Client: The target is the cobalamin (vitamin B12) biosynthesis protein CbiX from Negativicutes: MMNIGIVVLGHGSRASVGEANQVVFQVTDMVKARAGHDLVETAIMNRKSGLQDLPGAVRKLIARGARRVIIVPMFFANGMHIQSDIPEEINALKQEFPDVAITMTPHIGADPRIADILMERVQEVL

The starting minibinder is: HRHATPEDVRALGDRVETFLDALEREVAGDPSFLKEVESLERDLAEVRGSDDSPDEQVFELKQVMDLGADLRVLSRLVAAAEAAQ

Predicted complex (target, then binder):
């Protein structure tokens, strides 16, 4: 049985409590509802937030039985972390858990569905 | 596996500062985005004034840059949507 864990990875903010951090958790809850299971975790890149980081989220999913972990960057831009620190962290996790498949999806970018949402908001005020 | 040097921190900090200055000008007409850029400028100053290790400072400078890059994408999408009205 393939148990798939999902990590929703967000930027976060330096504030320990803030709307930016809460939005990532809210989106994670929406992903969890769509996945139909609880093997879904939030990870926050901002280390000053004091919130769960990427390695912590991945380890938690593996400890709960995930045999494949898919990391989904909730970013609009192809940032510096995607190009450097995140691949390094993933490689270290693969070495720690050689029997678990760990992959990262493309970031959100300029997805057409974002444009759809923006147009809906425009329509609401016309 | 290369560790960051103080020069790496300085160079990246200068890149981030230059980027944020340009972004501030780009969003000057939108108070909400301007407030977000000003928040990132404070974060930059905080990182540069910290006594964290060079590796930690580089990580945090990347974070500031990446937040700014996302903000720029969002501000441009909003501008495009407003222009379509």

Consultant: Every structure and binding outcome here is a computed prediction, not a measurement.

Client: What does L12Y/D70E/L77I do to the binder?

Consultant: Predicted binding is reduced, so the starting design remains the parent. On helix 3, Glu70 keeps Asp70's hydrogen bonds to the target backbone at Phe76 and Ala77 but loses the one to His11. On helix 1, Tyr12 gives up leucine's contact with target Met80, while Ile77, on helix 3, still meets target Leu118. Either loss could matter.

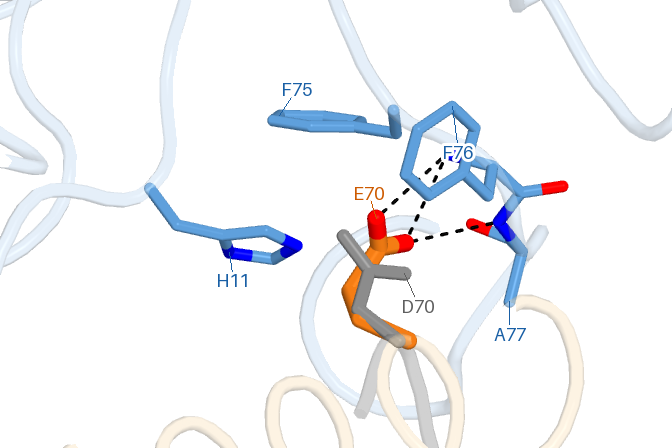
D70E is shown with target His11, Phe75, Phe76 and Ala77, with the old side chain gray, the new one orange and target residues blue. Each close-up shows one of several predicted models, with close polar atoms joined by dashes; only those that persist from model to model count as bonds in the text.

Client: How does E60K/L74Y fare?

Consultant: It is predicted to bind far worse, with no reliable placement on the target. In the parent, Glu60 forms salt bridges with target Arg14 and Lys48, and Leu74 rests against target Phe76. A lysine facing those positive charges probably repels them, though the larger tyrosine may contribute.

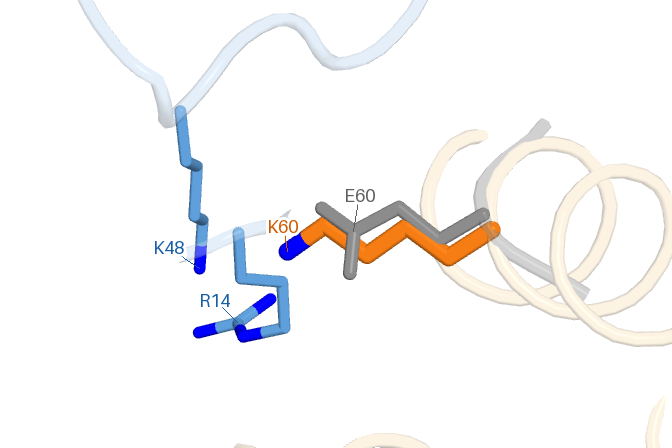
E60K is shown with target Arg14 and Lys48.

Client: And F59Y/L67V?

Consultant: Predicted binding is improved, and this candidate becomes the parent. Both sites are on helix 3. Tyr59 keeps the ring's contacts with target Met45, Arg47, His81 and Asp85, and trades a backbone hydrogen bond to His81 for a bond to Met45's backbone. Val67 touches target His11, as leucine does. The added hydroxyl is a plausible explanation, but neither mutation is tested alone.

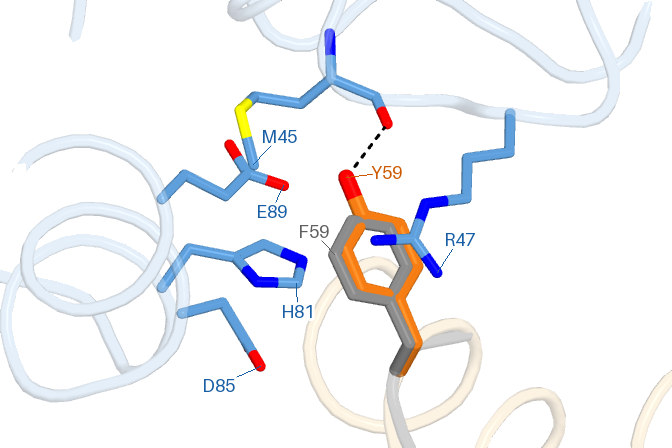
F59Y is shown among target Met45, Arg47, His81, Asp85 and Glu89.

Client: What happens with K62V/M65L?

Consultant: Predicted affinity decreases. Val62 still lies against target Met80 and His81, but cannot reproduce lysine's hydrogen bond to Ser84 or salt bridge with Asp85. Binder Leu65 preserves its Met80 contact, although binder Leu12 loses its own. The missing amine seems the likeliest cost.

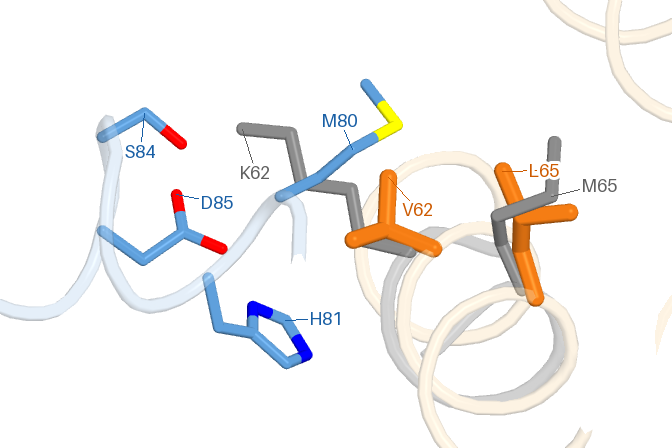
K62V/M65L is shown with target Met80, His81, Ser84 and Asp85.

Client: What about D43S/E46D/D70G?

Consultant: This candidate is predicted to bind worse. On helix 2, Ser43 and Asp46 hardly reach target Arg14, and Glu46's salt bridge disappears. Gly70 has no side chain to accept hydrogen bonds from target His11 or the Phe76 and Ala77 backbone. Two patches lose contacts together, so their effects cannot be separated.

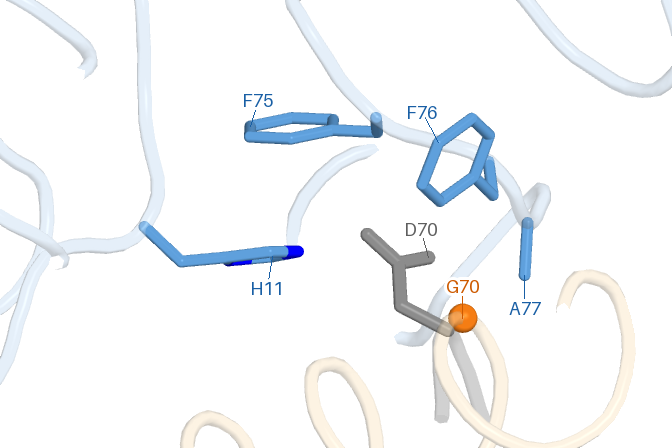
D70G is shown beside target His11, Phe75, Phe76 and Ala77.

Client: How does E46N/Q63L/D70E compare with the parent?

Consultant: Its predicted binding is reduced. Neutral Asn46 loses the salt bridge to target Arg14. Leu63 nestles among target His11, Met45, Asn46 and His81 but makes none of glutamine's hydrogen bonds. Glu70 again lacks the bond to target His11, which suggests that length matters there as well as charge.

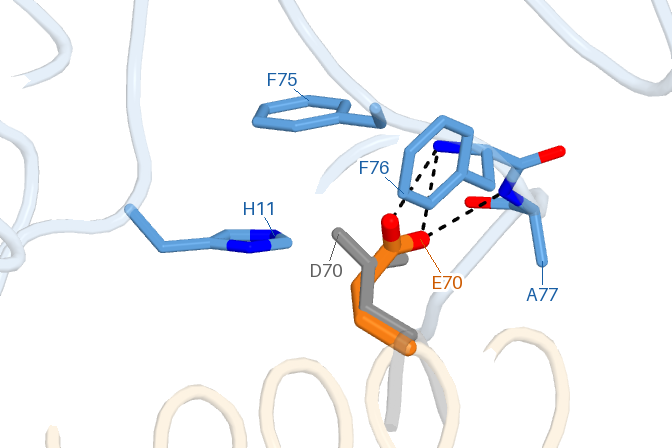
D70E is shown near target His11, Phe75, Phe76 and Ala77.

Client: What comes of R15F/E60W/D70F?

Consultant: Predicted affinity decreases sharply, and no dependable binding arrangement emerges. The parent's Arg15 only grazes target Met80, but its Glu60 pairs with target Arg14 and Lys48, and its Asp70 bonds to target His11 and nearby backbone. Bulky aromatics probably cannot stand in for those carboxylates.

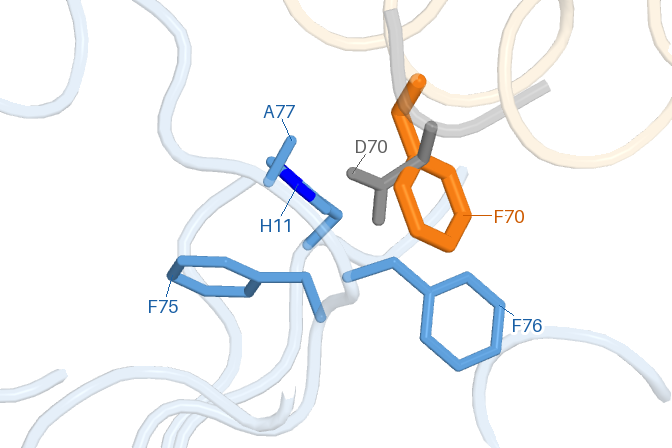
D70F is shown with target His11, Phe75, Phe76 and Ala77.

Client: And K62Y/L77V?

Consultant: Predicted binding is reduced. Like valine before it, Tyr62 contacts target Met80 and His81 but loses the links to Ser84 and Asp85, and binder Leu12 again parts from Met80. Val77 sits more snugly against target Leu118, evidently without compensating. Both replacements at 62 point toward a need for lysine's charged tip.

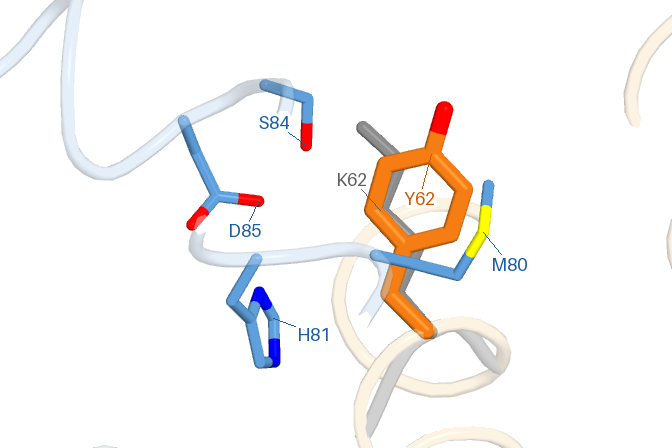
K62Y is shown beside target Met80, His81, Ser84 and Asp85.

Client: What does V47L/D52E/Q85N give?

Consultant: Predicted binding is essentially unchanged, and the parent stays. In the binder's loop, Glu52 retains the salt bridge with target Lys48. Leu47 loses only a marginal contact with target Arg14, and terminal Asn85 loosens the contact with target Val122. Arg14 also swaps a salt bridge from binder Glu60 to Asp43, which may be an even exchange.

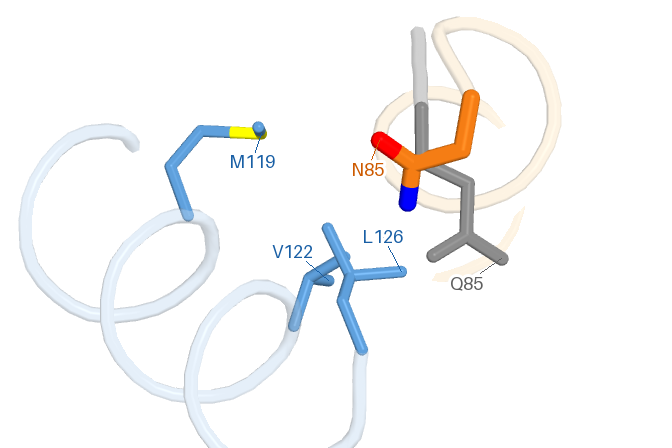
Q85N is shown with target Met119, Val122 and Leu126.

Client: How about R15H/Y59H/L77A?

Consultant: It is predicted to bind worse. His59 gains a hydrogen bond to target Arg47 but loses tyrosine's bond to the Met45 backbone and its Asp85 contact. Binder Gln63 also loses its side-chain bond to target His81. Positions 15 and 77 make only faint contacts in the parent, making position 59 the likelier cause.

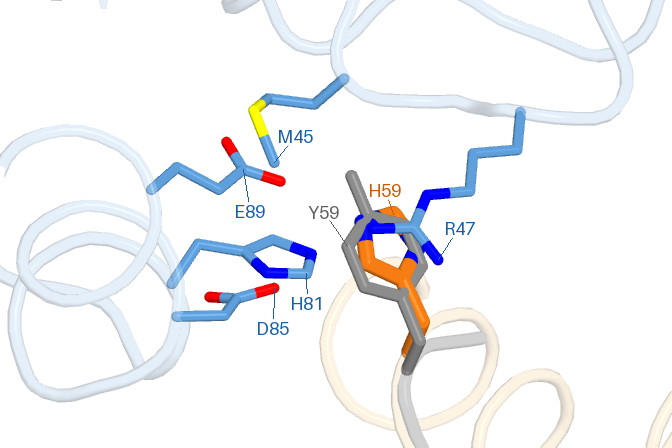
Y59H is shown among target Met45, Arg47, His81, Asp85 and Glu89.

Client: What is the result for Q63H/V67Q?

Consultant: Predicted binding is greatly reduced. His63 loses glutamine's side-chain bonds to target His81 and the His11 backbone, bonding instead to Asn46 and the Gly12 backbone. Binder Gln67 also bonds to that Gly12 backbone. These contacts do not explain so large a drop; new hydrogen bonds need not repay the cost of removing polar groups from water.

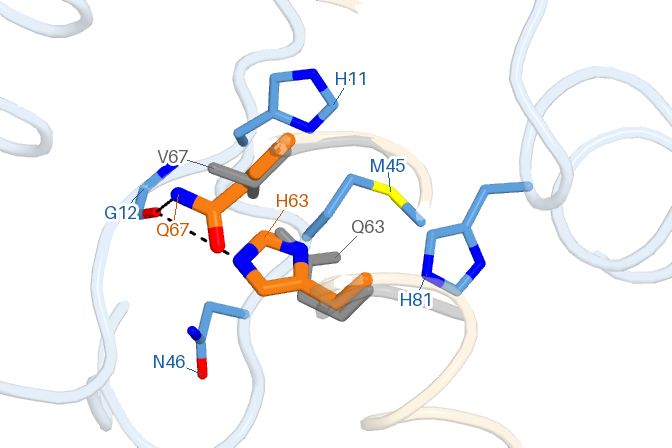
Q63H/V67Q is shown with target His11, Gly12, Met45, Asn46 and His81.

Client: And for Y59L/E60Q?

Consultant: There is a large decrease in predicted affinity. Of tyrosine's target partners, Leu59 keeps only Arg47, losing Met45, His81 and Asp85. Gln60 still touches target Lys48 but cannot form salt bridges with it or Arg14. Losing a broad ring and a charge side by side probably undermines this part of helix 3's grip.

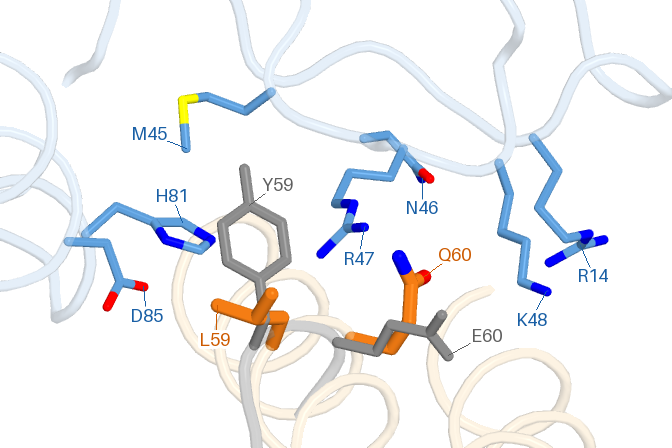
Y59L/E60Q is shown with target Arg14, Met45, Asn46, Arg47, Lys48, His81 and Asp85.

Client: Where does E46D/D66T/L74V land?

Consultant: This candidate is predicted to bind far worse. The parent's Asp66 hydrogen-bonds to the backbone of target Met80 and His81, a natural role for a carboxylate at the start of a helix. Thr66 keeps only the Met80 bond. Both binder positions 46 and 60 lose salt bridges to target Arg14, while Val74 still meets target Phe76. The polar losses probably dominate.

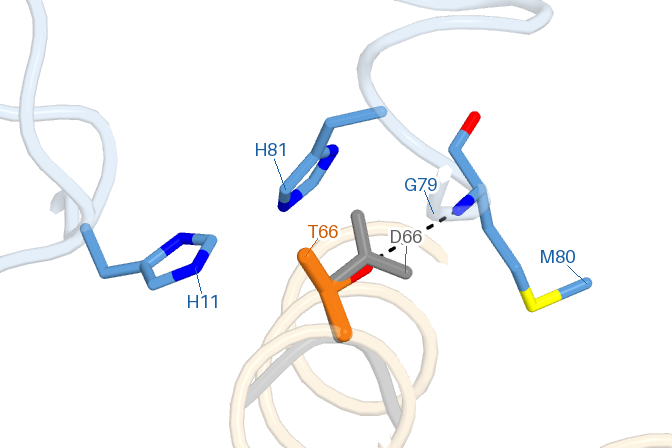
D66T is shown beside target His11, Gly79, Met80 and His81.

Client: What does D52E/Q63D/A69L do?

Consultant: Predicted affinity increases greatly, making this the new parent. Glu52 keeps the salt bridge with target Lys48. Asp63 retains the contact with target Asn46 and the bonds to His81, dropping the one to His11's backbone. Leu69 only brushes target Ala77 and Gly79, and binder Asp70 settles closer against target His11.

The contacts do not account for the size of the gain. D52E also appears in the candidate with unchanged predicted binding, which hints at the other mutations. A compact acid may suit a site near the target's histidines and arginines, but Q63D is not isolated.

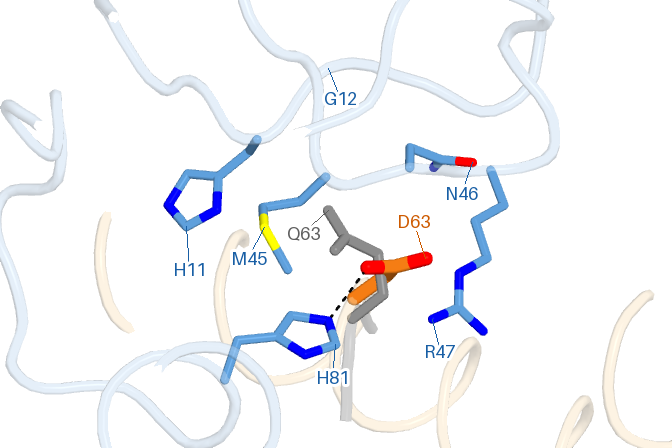
Q63D is shown among target His11, Gly12, Met45, Asn46, Arg47 and His81.

Client: How does D70I/V78S/Q85L fare on that parent?

Consultant: Predicted binding is much reduced, and the binder's position becomes uncertain. Isoleucine cannot supply Asp70's hydrogen bonds, and serine removes the nonpolar surface that Val78 presents to target Leu118. The parent's Gln85 only skims the target. Position 70 is the leading suspect, since every candidate altering it is predicted to bind worse.

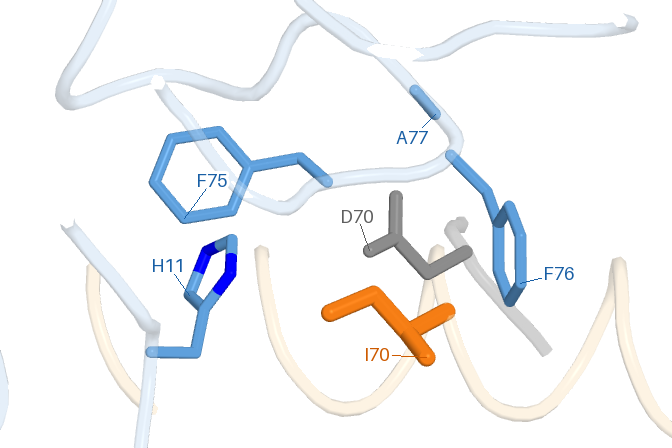
D70I is shown with target His11, Phe75, Phe76 and Ala77.

Client: And E46D/D66Q/V67M?

Consultant: Predicted affinity decreases steeply, with no trustworthy complex to inspect. Judging from the parent, Asp46 may fall short of target Arg14, neutral Gln66 may disrupt the bonds to the target's Met80 and His81 backbone, and Met67 may crowd target His11.

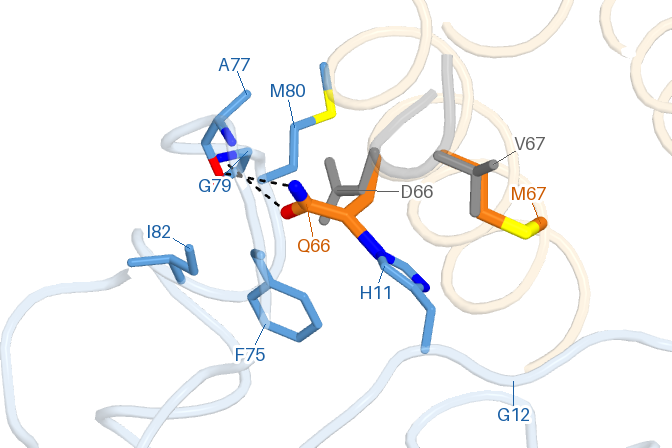
D66Q/V67M is shown with target His11, Gly12, Phe75, Ala77, Gly79, Met80 and Ile82.

Client: Which design is best overall?

Consultant: The one combining F59Y/L67V with D52E/Q63D/A69L, which has a confidently modelled interface and is predicted to bind far better than the start: HRHATPEDVRALGDRVETFLDALEREVAGDPSFLKEVESLERDLAEVRGSDESPDEQVYELKDVMDVGLDLRVLSRLVAAAEAAQ

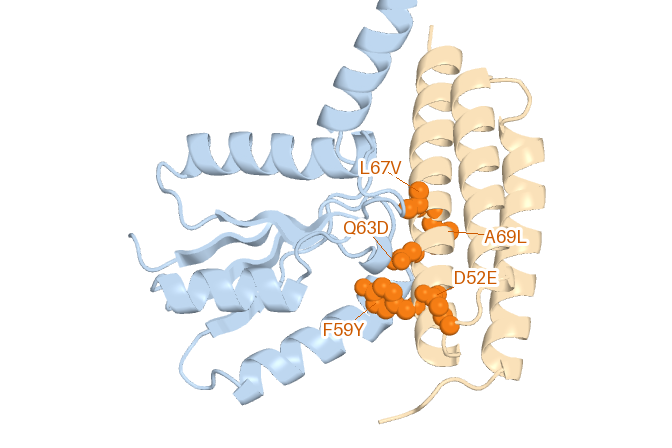
The whole final complex is shown with the target pale blue, the binder pale orange and side chains that differ from the start as orange spheres.

Client: So what does this target want from a binder?

Consultant: The predictions favor an acidic face on helix 3, although mutations come in groups and individual roles remain inferences. Aspartates at binder positions 66 and 70 reach the target backbone at Met80 and His81, and at Phe76 and Ala77, respectively. Binder Asp63 bonds to target His81. Tyrosine at 59 offers a broad ring and a hydroxyl, while lysine at 62 reaches target Ser84 and Asp85.

Around that core, they favor binder glutamates at 46 and 60 for target Arg14, and either acid at 52 for target Lys48. Nonpolar binder residues complete the surface: Leu12 and Met65 against target Met80, Val67 against His11, Val73 against Phe76, and Val78 against Leu118.

They argue against replacing the binder's Asp66 or Asp70, removing or reversing the charge at 60, shortening Glu46, giving up Lys62's amine, shrinking Tyr59, or placing leucine or histidine at 63.